Mutations in a nanobody designed against a Clostridium DUF1858 domain-containing protein

Target sequence: MKNILDMNKTIYDLCKENFTLRERLKNIGFEDIANDKMLNTVGRIMTIPKGAKIKGYDINEVKEKLIKEGYYIV

Starting nanobody (the binder), numbered sequentially along the chain: QVQLVESGGGLVQAGGSLRLSCVVSGSVFRVIAMGWYRQAPGKQRELVAAIKDDGEKIYVDSVKGRFTISKDNAKKTVYLQMNSLKPEDTADYFCNLIYLDGPLKDVWGQGTQVTVSS

Co-folded model of the target and the binder:
Amino acid sequence: MKNILDMNKTIYDLCKENFTLRERLKNIGFEDIANDKMLNTVGRIMTIPKGAKIKGYDINEVKEKLIKEGYYIV
Amino acid sequence: QVQLVESGGGLVQAGGSLRLSCVVSGSVFRVIAMGWYRQAPGKQRELVAAIKDDGEKIYVDSVKGRFTISKDNAKKTVYLQMNSLKPEDTADYFCNLIYLDGPLKDVWGQGTQVTVSS
């Protein structure tokens, strides 16, 4: 089974579908979303591209880090 | 300090309507979204509806067509109009505000109980 990340899905849904993604997101700078508390609020309304924009991250760098971790970005 | 105060809950018969209000007091640097969540006994608190700072609205499937979220920026208030209420809508309803203050943060109100009798 491939680790596919649909960039149109919410961070909540992606973490539900990909059980290791939460820790990976913490490591690349999304710790304020990818925690027990905030995943249930921010994570339910936020996508990875939107979260990157809000936090001032380059989305291409974020995608590259996720690809290096073994994810397929769609 | 930012605080949220909900009101408008109560007991209503199935098929009825209620309007919840959430008033924001205090100042925040950058509001990202406001939303309504609900928690039935023994269950986790779950999203019902949210409104983003750009006006985009989000509803969970179970309330689409029945609930409407709206905001009044002048009154610093977000509303949830709940129509065609069902017993399964019975829960504590909580307002949440998401804001940017360095990291993303949120704040909760104390909740308002909605009870829908059959």

All structures and binding effects described here are predicted by computation, and none has been measured experimentally.

(1) The first candidate carries A50→P in CDR2, where the alanine only grazes target I45. The mutation is predicted to impair binding. Proline packs against I45, but binder I58 loses its own contact with that residue, and the backbone hydrogen bond from binder R45 to target N40 disappears. The rigid ring may distort the strand that carries it. The starting design remains the parent sequence.

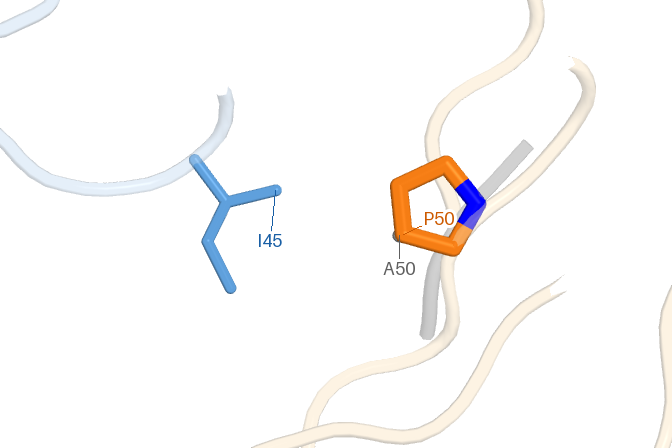
A50→P beside target I45, with the old side chain in gray, the new one in orange and target residues in blue. Dashes in these pictures mark polar contacts in a single prediction; the text goes by what most predictions agree on, which may be fewer bonds.

(2) I98→V shortens a CDR3 side chain that rests on target T41, V42 and I45. Predicted affinity is essentially unchanged. Valine retains only the V42 contact, suggesting that a smaller branched hydrophobic residue suffices here. The parent sequence keeps I98.

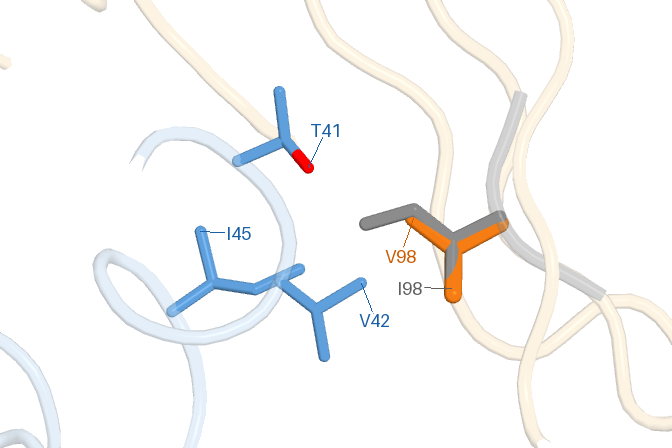
I98→V with target T41, V42 and I45.

(3) In CDR1, A33→Y replaces an alanine at the edge of target I45. This candidate ranks far worse. Tyrosine packs on target V42 and I45 and hydrogen-bonds to the T41 backbone, yet binder R45, L47 and N96 lose their contacts with target N40, R44 and T41, respectively. The ring probably needs more room than is available and displaces its neighbors, so A33 is retained.

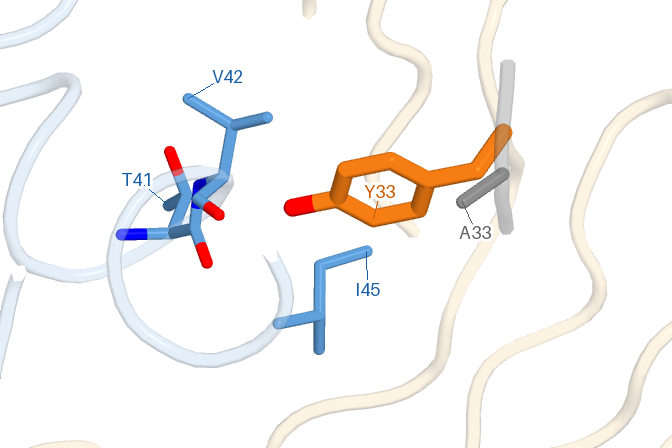
A33→Y with target T41, V42 and I45.

(4) K52→R in CDR2 is combined with P103→K in CDR3. The original lysine hydrogen-bonds to the backbone of target I45, and the proline lies against target D32. Together they are predicted to improve binding, and the candidate becomes the parent sequence. R52 preserves the hydrogen bond and adds packing on I45, although it sits near the like charge of target K50. K103 still touches D32, binder L104 gains target V42, and binder R45 loses its bond to target N40. Closer packing may account for the gain, which cannot be assigned to either mutation alone.

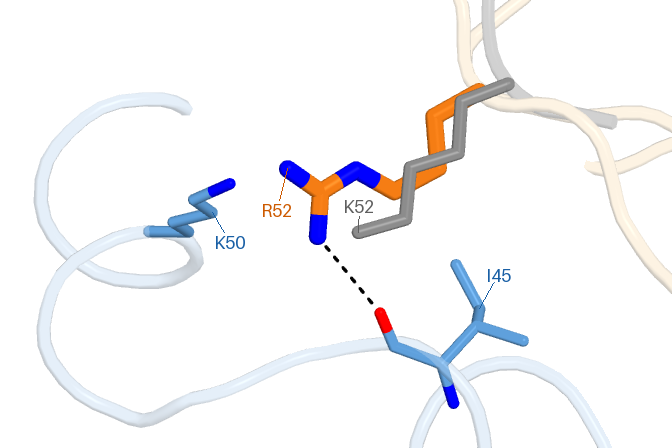
K52→R with target I45 and K50.

(5) I98→V is now applied to the new parent sequence, where the isoleucine still meets target T41, V42 and I45. The calculation again shows no clear preference. Valine touches only V42, and binder R52, N96 and L104 each shed some packing, apparently at little cost. I98 stays.

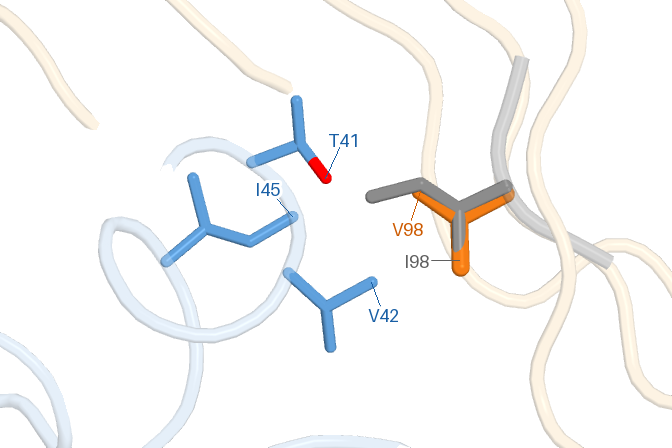
I98→V in the updated background, with target T41, V42 and I45.

(6) L104→F alters a CDR3 residue that packs on target D32, I33 and V42 and hydrogen-bonds to D32 through its backbone. Predicted affinity increases. Phenylalanine keeps these interactions and also reaches target M46, I54 and K55, while binder I98 slips off target T41. The larger ring appears to fill a mostly hydrophobic recess that leucine only partly occupies. F104 is carried forward.

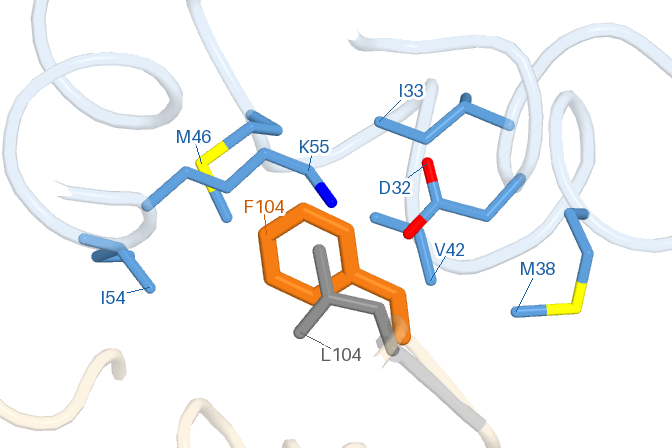
L104→F among target D32, I33, M38, V42, M46, I54 and K55.

(7) The next candidate pairs A50→L with D54→E, both in CDR2. The alanine makes marginal contact with target I45, and the aspartate forms a salt bridge with target K50. The pair is strongly disfavored by the calculation. L50 packs on I45, but E54 finds no stable partner. Binder Y37 shifts its hydrogen bond from the backbone of target T41 to that of N40, and binder I32 leaves target I54. Crowding at position 50, loss of the salt bridge, or both could be responsible. Neither mutation is kept.

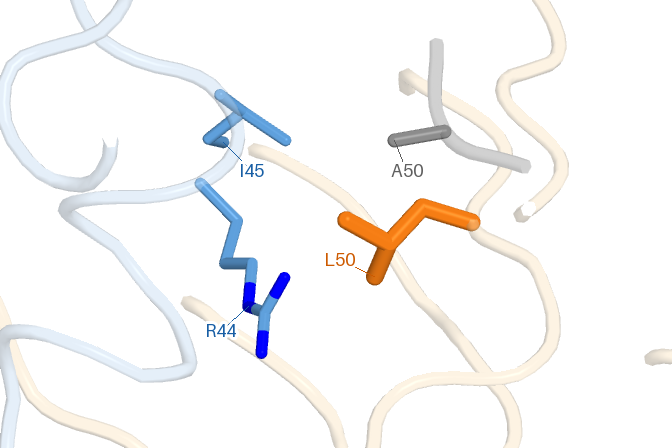
A50→L with target R44 and I45.

(8) L100→G and F104→I reduce two CDR3 side chains. The leucine just brushes target I54, whereas the phenylalanine spans target D32, I33, V42, M46, I54 and K55. Predicted affinity decreases sharply. G100 makes no lasting contact, and I104 keeps the backbone bond to D32 but no longer packs on D32, M46 or K55. A new backbone hydrogen bond from binder G102 to target K55 evidently does not compensate. Lost hydrophobic coverage and a more flexible loop are plausible causes, though the mutations are not separated. The parent sequence stands.

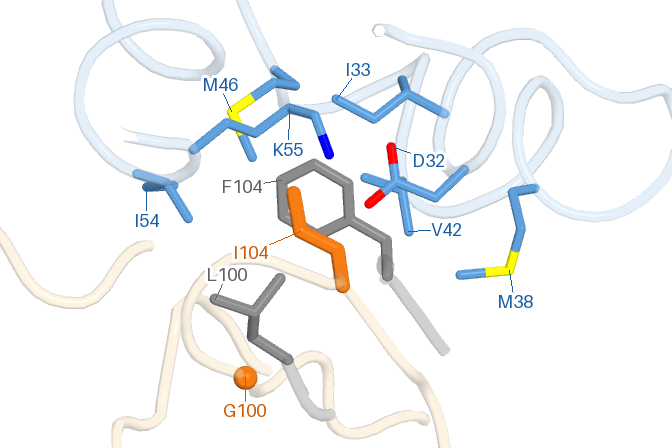
L100→G and F104→I with target D32, I33, M38, V42, M46, I54 and K55.

(9) N96→K and I98→R introduce positive charges into CDR3, where the asparagine contacts target T41 and the isoleucine contacts target V42 and I45. The combination is predicted to be severely damaging and is discarded. The model cannot place this candidate reliably on the target, so its contacts are unknown. Burying long, charged side chains against this uncharged helical surface would probably be costly.

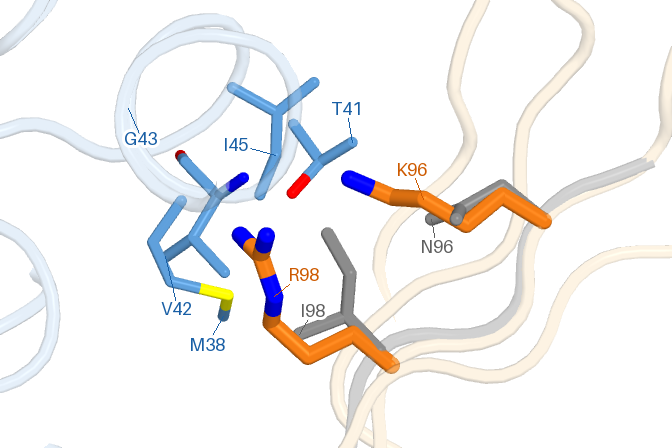
N96→K and I98→R, overlaid on the pose of the parent sequence, with target M38, T41, V42, G43 and I45.

(10) K103→V removes the charge from the CDR3 residue lying against target D32. The mutation is predicted to be tolerated, with no clear gain. Valine packs on D32 as lysine does, which suggests that a positive charge is not needed despite the acidic neighbor. The parent sequence retains K103.

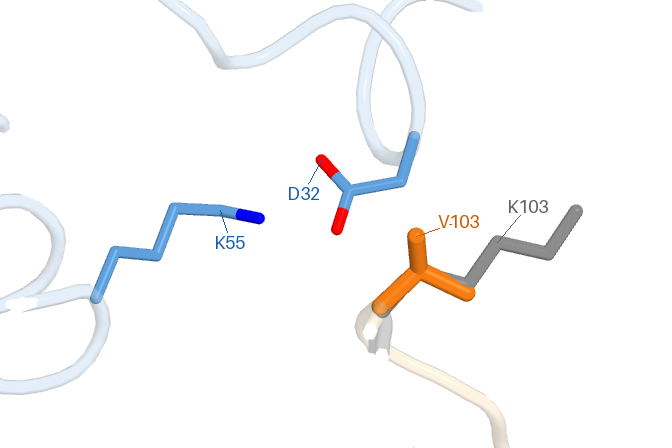
K103→V with target D32 and K55.

(11) R52→E reverses the charge of a CDR2 residue that packs on target I45 and hydrogen-bonds to its backbone. The candidate ranks about level with the parent sequence and is not adopted. Glutamate gives up I45 and forms a salt bridge with target K50, while binder D54 loses its bridge to the same lysine. One ion pair thus replaces another, which may explain the absence of a net gain.

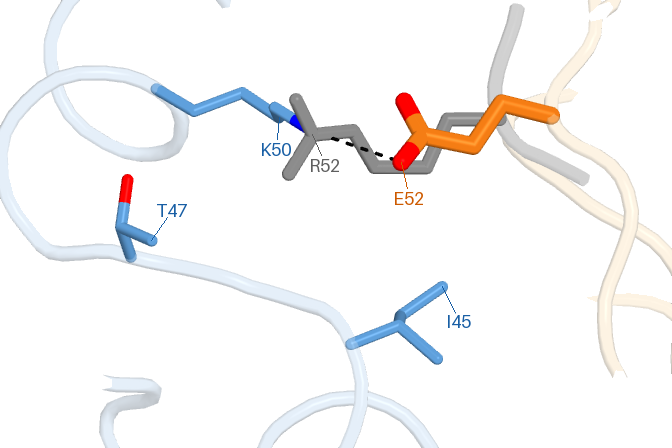
R52→E with target I45, T47 and K50.

(12) I98→N is combined with D106→E in CDR3. The isoleucine touches target V42 and I45, and the aspartate packs on target M38 and T41 and hydrogen-bonds to the latter. The calculation disfavors this candidate, leaving the parent sequence in place. N98 contacts only V42, while E106 keeps the hydrogen bond and packs on target K37 and M38. Since valine at 98 also loses I45 without penalty, the polarity of asparagine or the extra length of glutamate is a likelier cause than that lost contact.

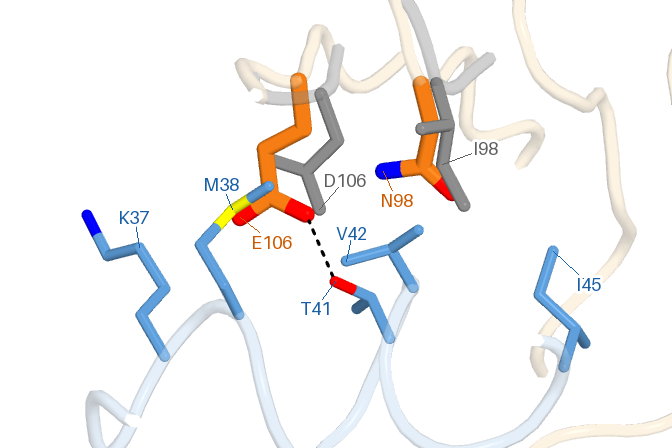
I98→N and D106→E with target K37, M38, T41, V42 and I45.

(13) I98→W places a large aromatic residue where isoleucine meets target V42 and I45. It is predicted to impair binding substantially. Tryptophan touches target T41, V42 and I45, but binder F104 loses V42, and binder D106 loses both its packing and its hydrogen bond with T41. The indole seems too bulky to fit without disturbing the rest of CDR3. I98 is retained.

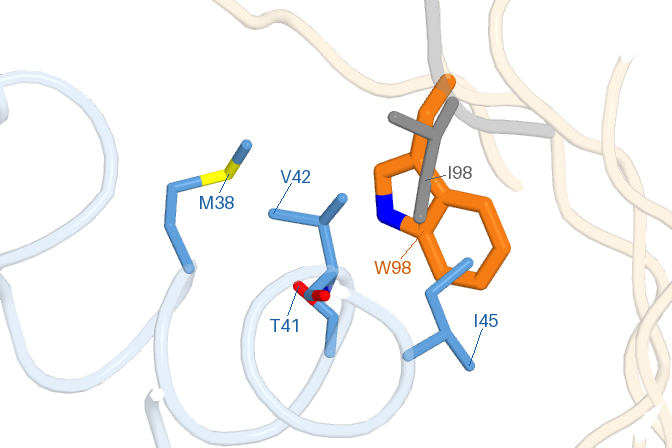
I98→W with target M38, T41, V42 and I45.

(14) L100→F changes the CDR3 leucine that makes only glancing contact with target I54. This mutation is predicted to be advantageous and enters the parent sequence. Phenylalanine packs on target I54 and K55, although binder L47 and R52 lose their packing on target I45. The ring probably covers the isoleucine and the aliphatic part of the lysine more fully than leucine can.

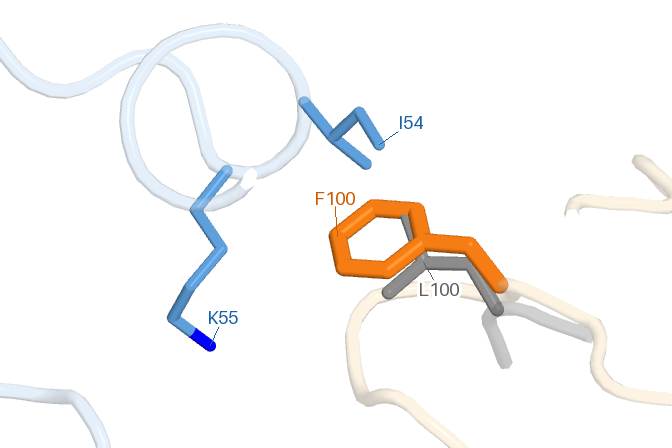
L100→F with target I54 and K55.

(15) F100→R exchanges that ring, lying on target I54 and K55, for a positively charged side chain. Predicted affinity decreases steeply. Arginine loses I54 and, while still packing on K55, brings like charges together. Repulsion and reduced hydrophobic contact probably both contribute, and F100 is kept.

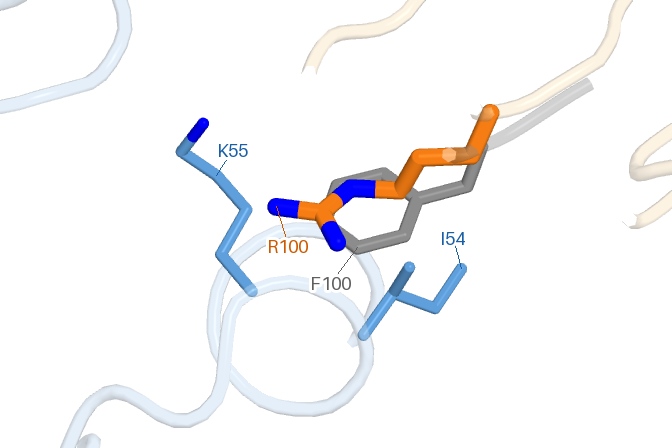
F100→R with target I54 and K55.

(16) D53→E lengthens a CDR2 residue that has little contact with the target beyond a light touch on K50. No appreciable change in binding is predicted. Glutamate instead grazes target I54, consistent with a peripheral position that contributes little in either form. D53 remains.

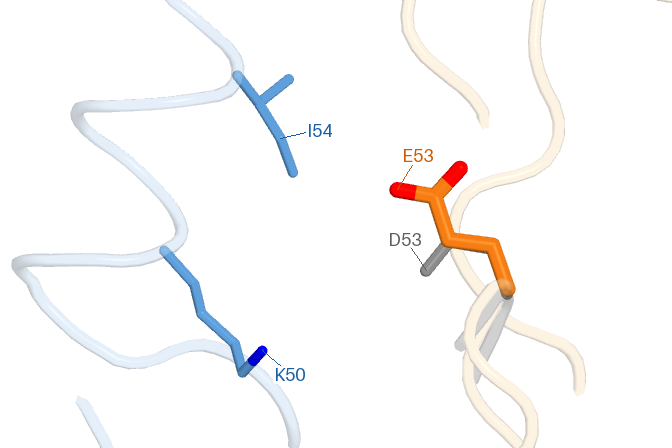
D53→E with target K50 and I54.

(17) R52→Y replaces the CDR2 arginine, which in the current parent sequence sits near the positive charge of target K50. The two sequences rank about equally, and R52 stays. Tyrosine hydrogen-bonds to the backbone of target I45 and packs on I45 and K50. Binder E56 gains a salt bridge with K50 as binder D54 loses one, and binder N96 leaves target T41. These gains and losses may roughly cancel.

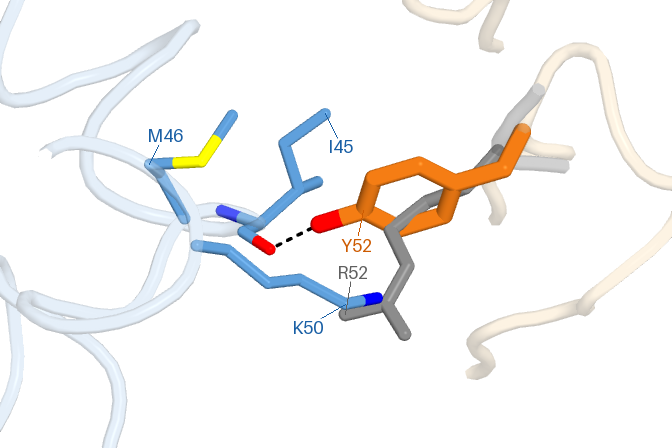
R52→Y with target I45, M46 and K50.

(18) I58→G removes a CDR2 side chain that packs on target I45. The candidate ranks worse and is set aside. Glycine has no persistent contact with the target, and the salt bridge between binder D54 and target K50 also disappears. The isoleucine likely helps both to cover I45 and to hold CDR2 in position.

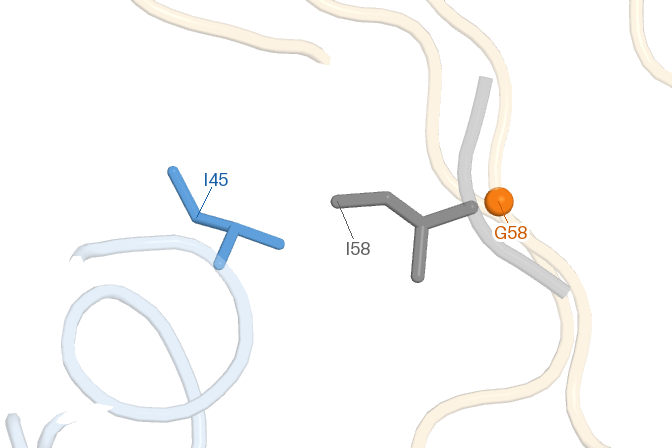
I58→G with target I45.

The best design overall is candidate 14, which carries K52→R, L100→F, P103→K and L104→F. It ranks far better than the starting nanobody, and its interface is predicted with confidence.

Final sequence: QVQLVESGGGLVQAGGSLRLSCVVSGSVFRVIAMGWYRQAPGKQRELVAAIRDDGEKIYVDSVKGRFTISKDNAKKTVYLQMNSLKPEDTADYFCNLIYFDGKFKDVWGQGTQVTVSS

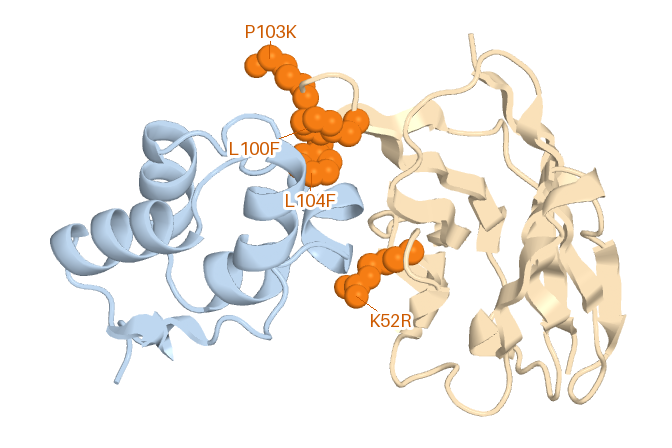
The final complex, with the target in pale blue, the binder in pale orange and the side chains that differ from the start as orange spheres.

Against this target, the predictions favor aromatic bulk at two CDR3 positions. Binder F104 fills the space bounded by target I33, V42, M46 and I54 while its backbone bonds to D32, and binder F100 covers target I54 and K55. Arginine at 100, or trimming both positions together, is strongly disfavored.

Around target T41, V42 and I45, the calculation prefers a close fit with little added bulk: isoleucine or valine at binder 98, alanine at 33 and 50, and isoleucine at 58. Substitutions to avoid include tryptophan at 98, tyrosine at 33, proline at 50, glycine at 58, and positive charges at 96 and 98 together. Binder Y37, N96, D106 and W108 surround target T41, with Y37 and D106 supplying hydrogen bonds, and the predictions give no reason to change them.

Binder positions 52, 53 and 103 accept the alternatives examined on their own, and an acidic residue near target K50, supplied here by binder D54, appears compatible with the site. Extra contacts are favored chiefly where a side chain can make them without displacing its neighbors.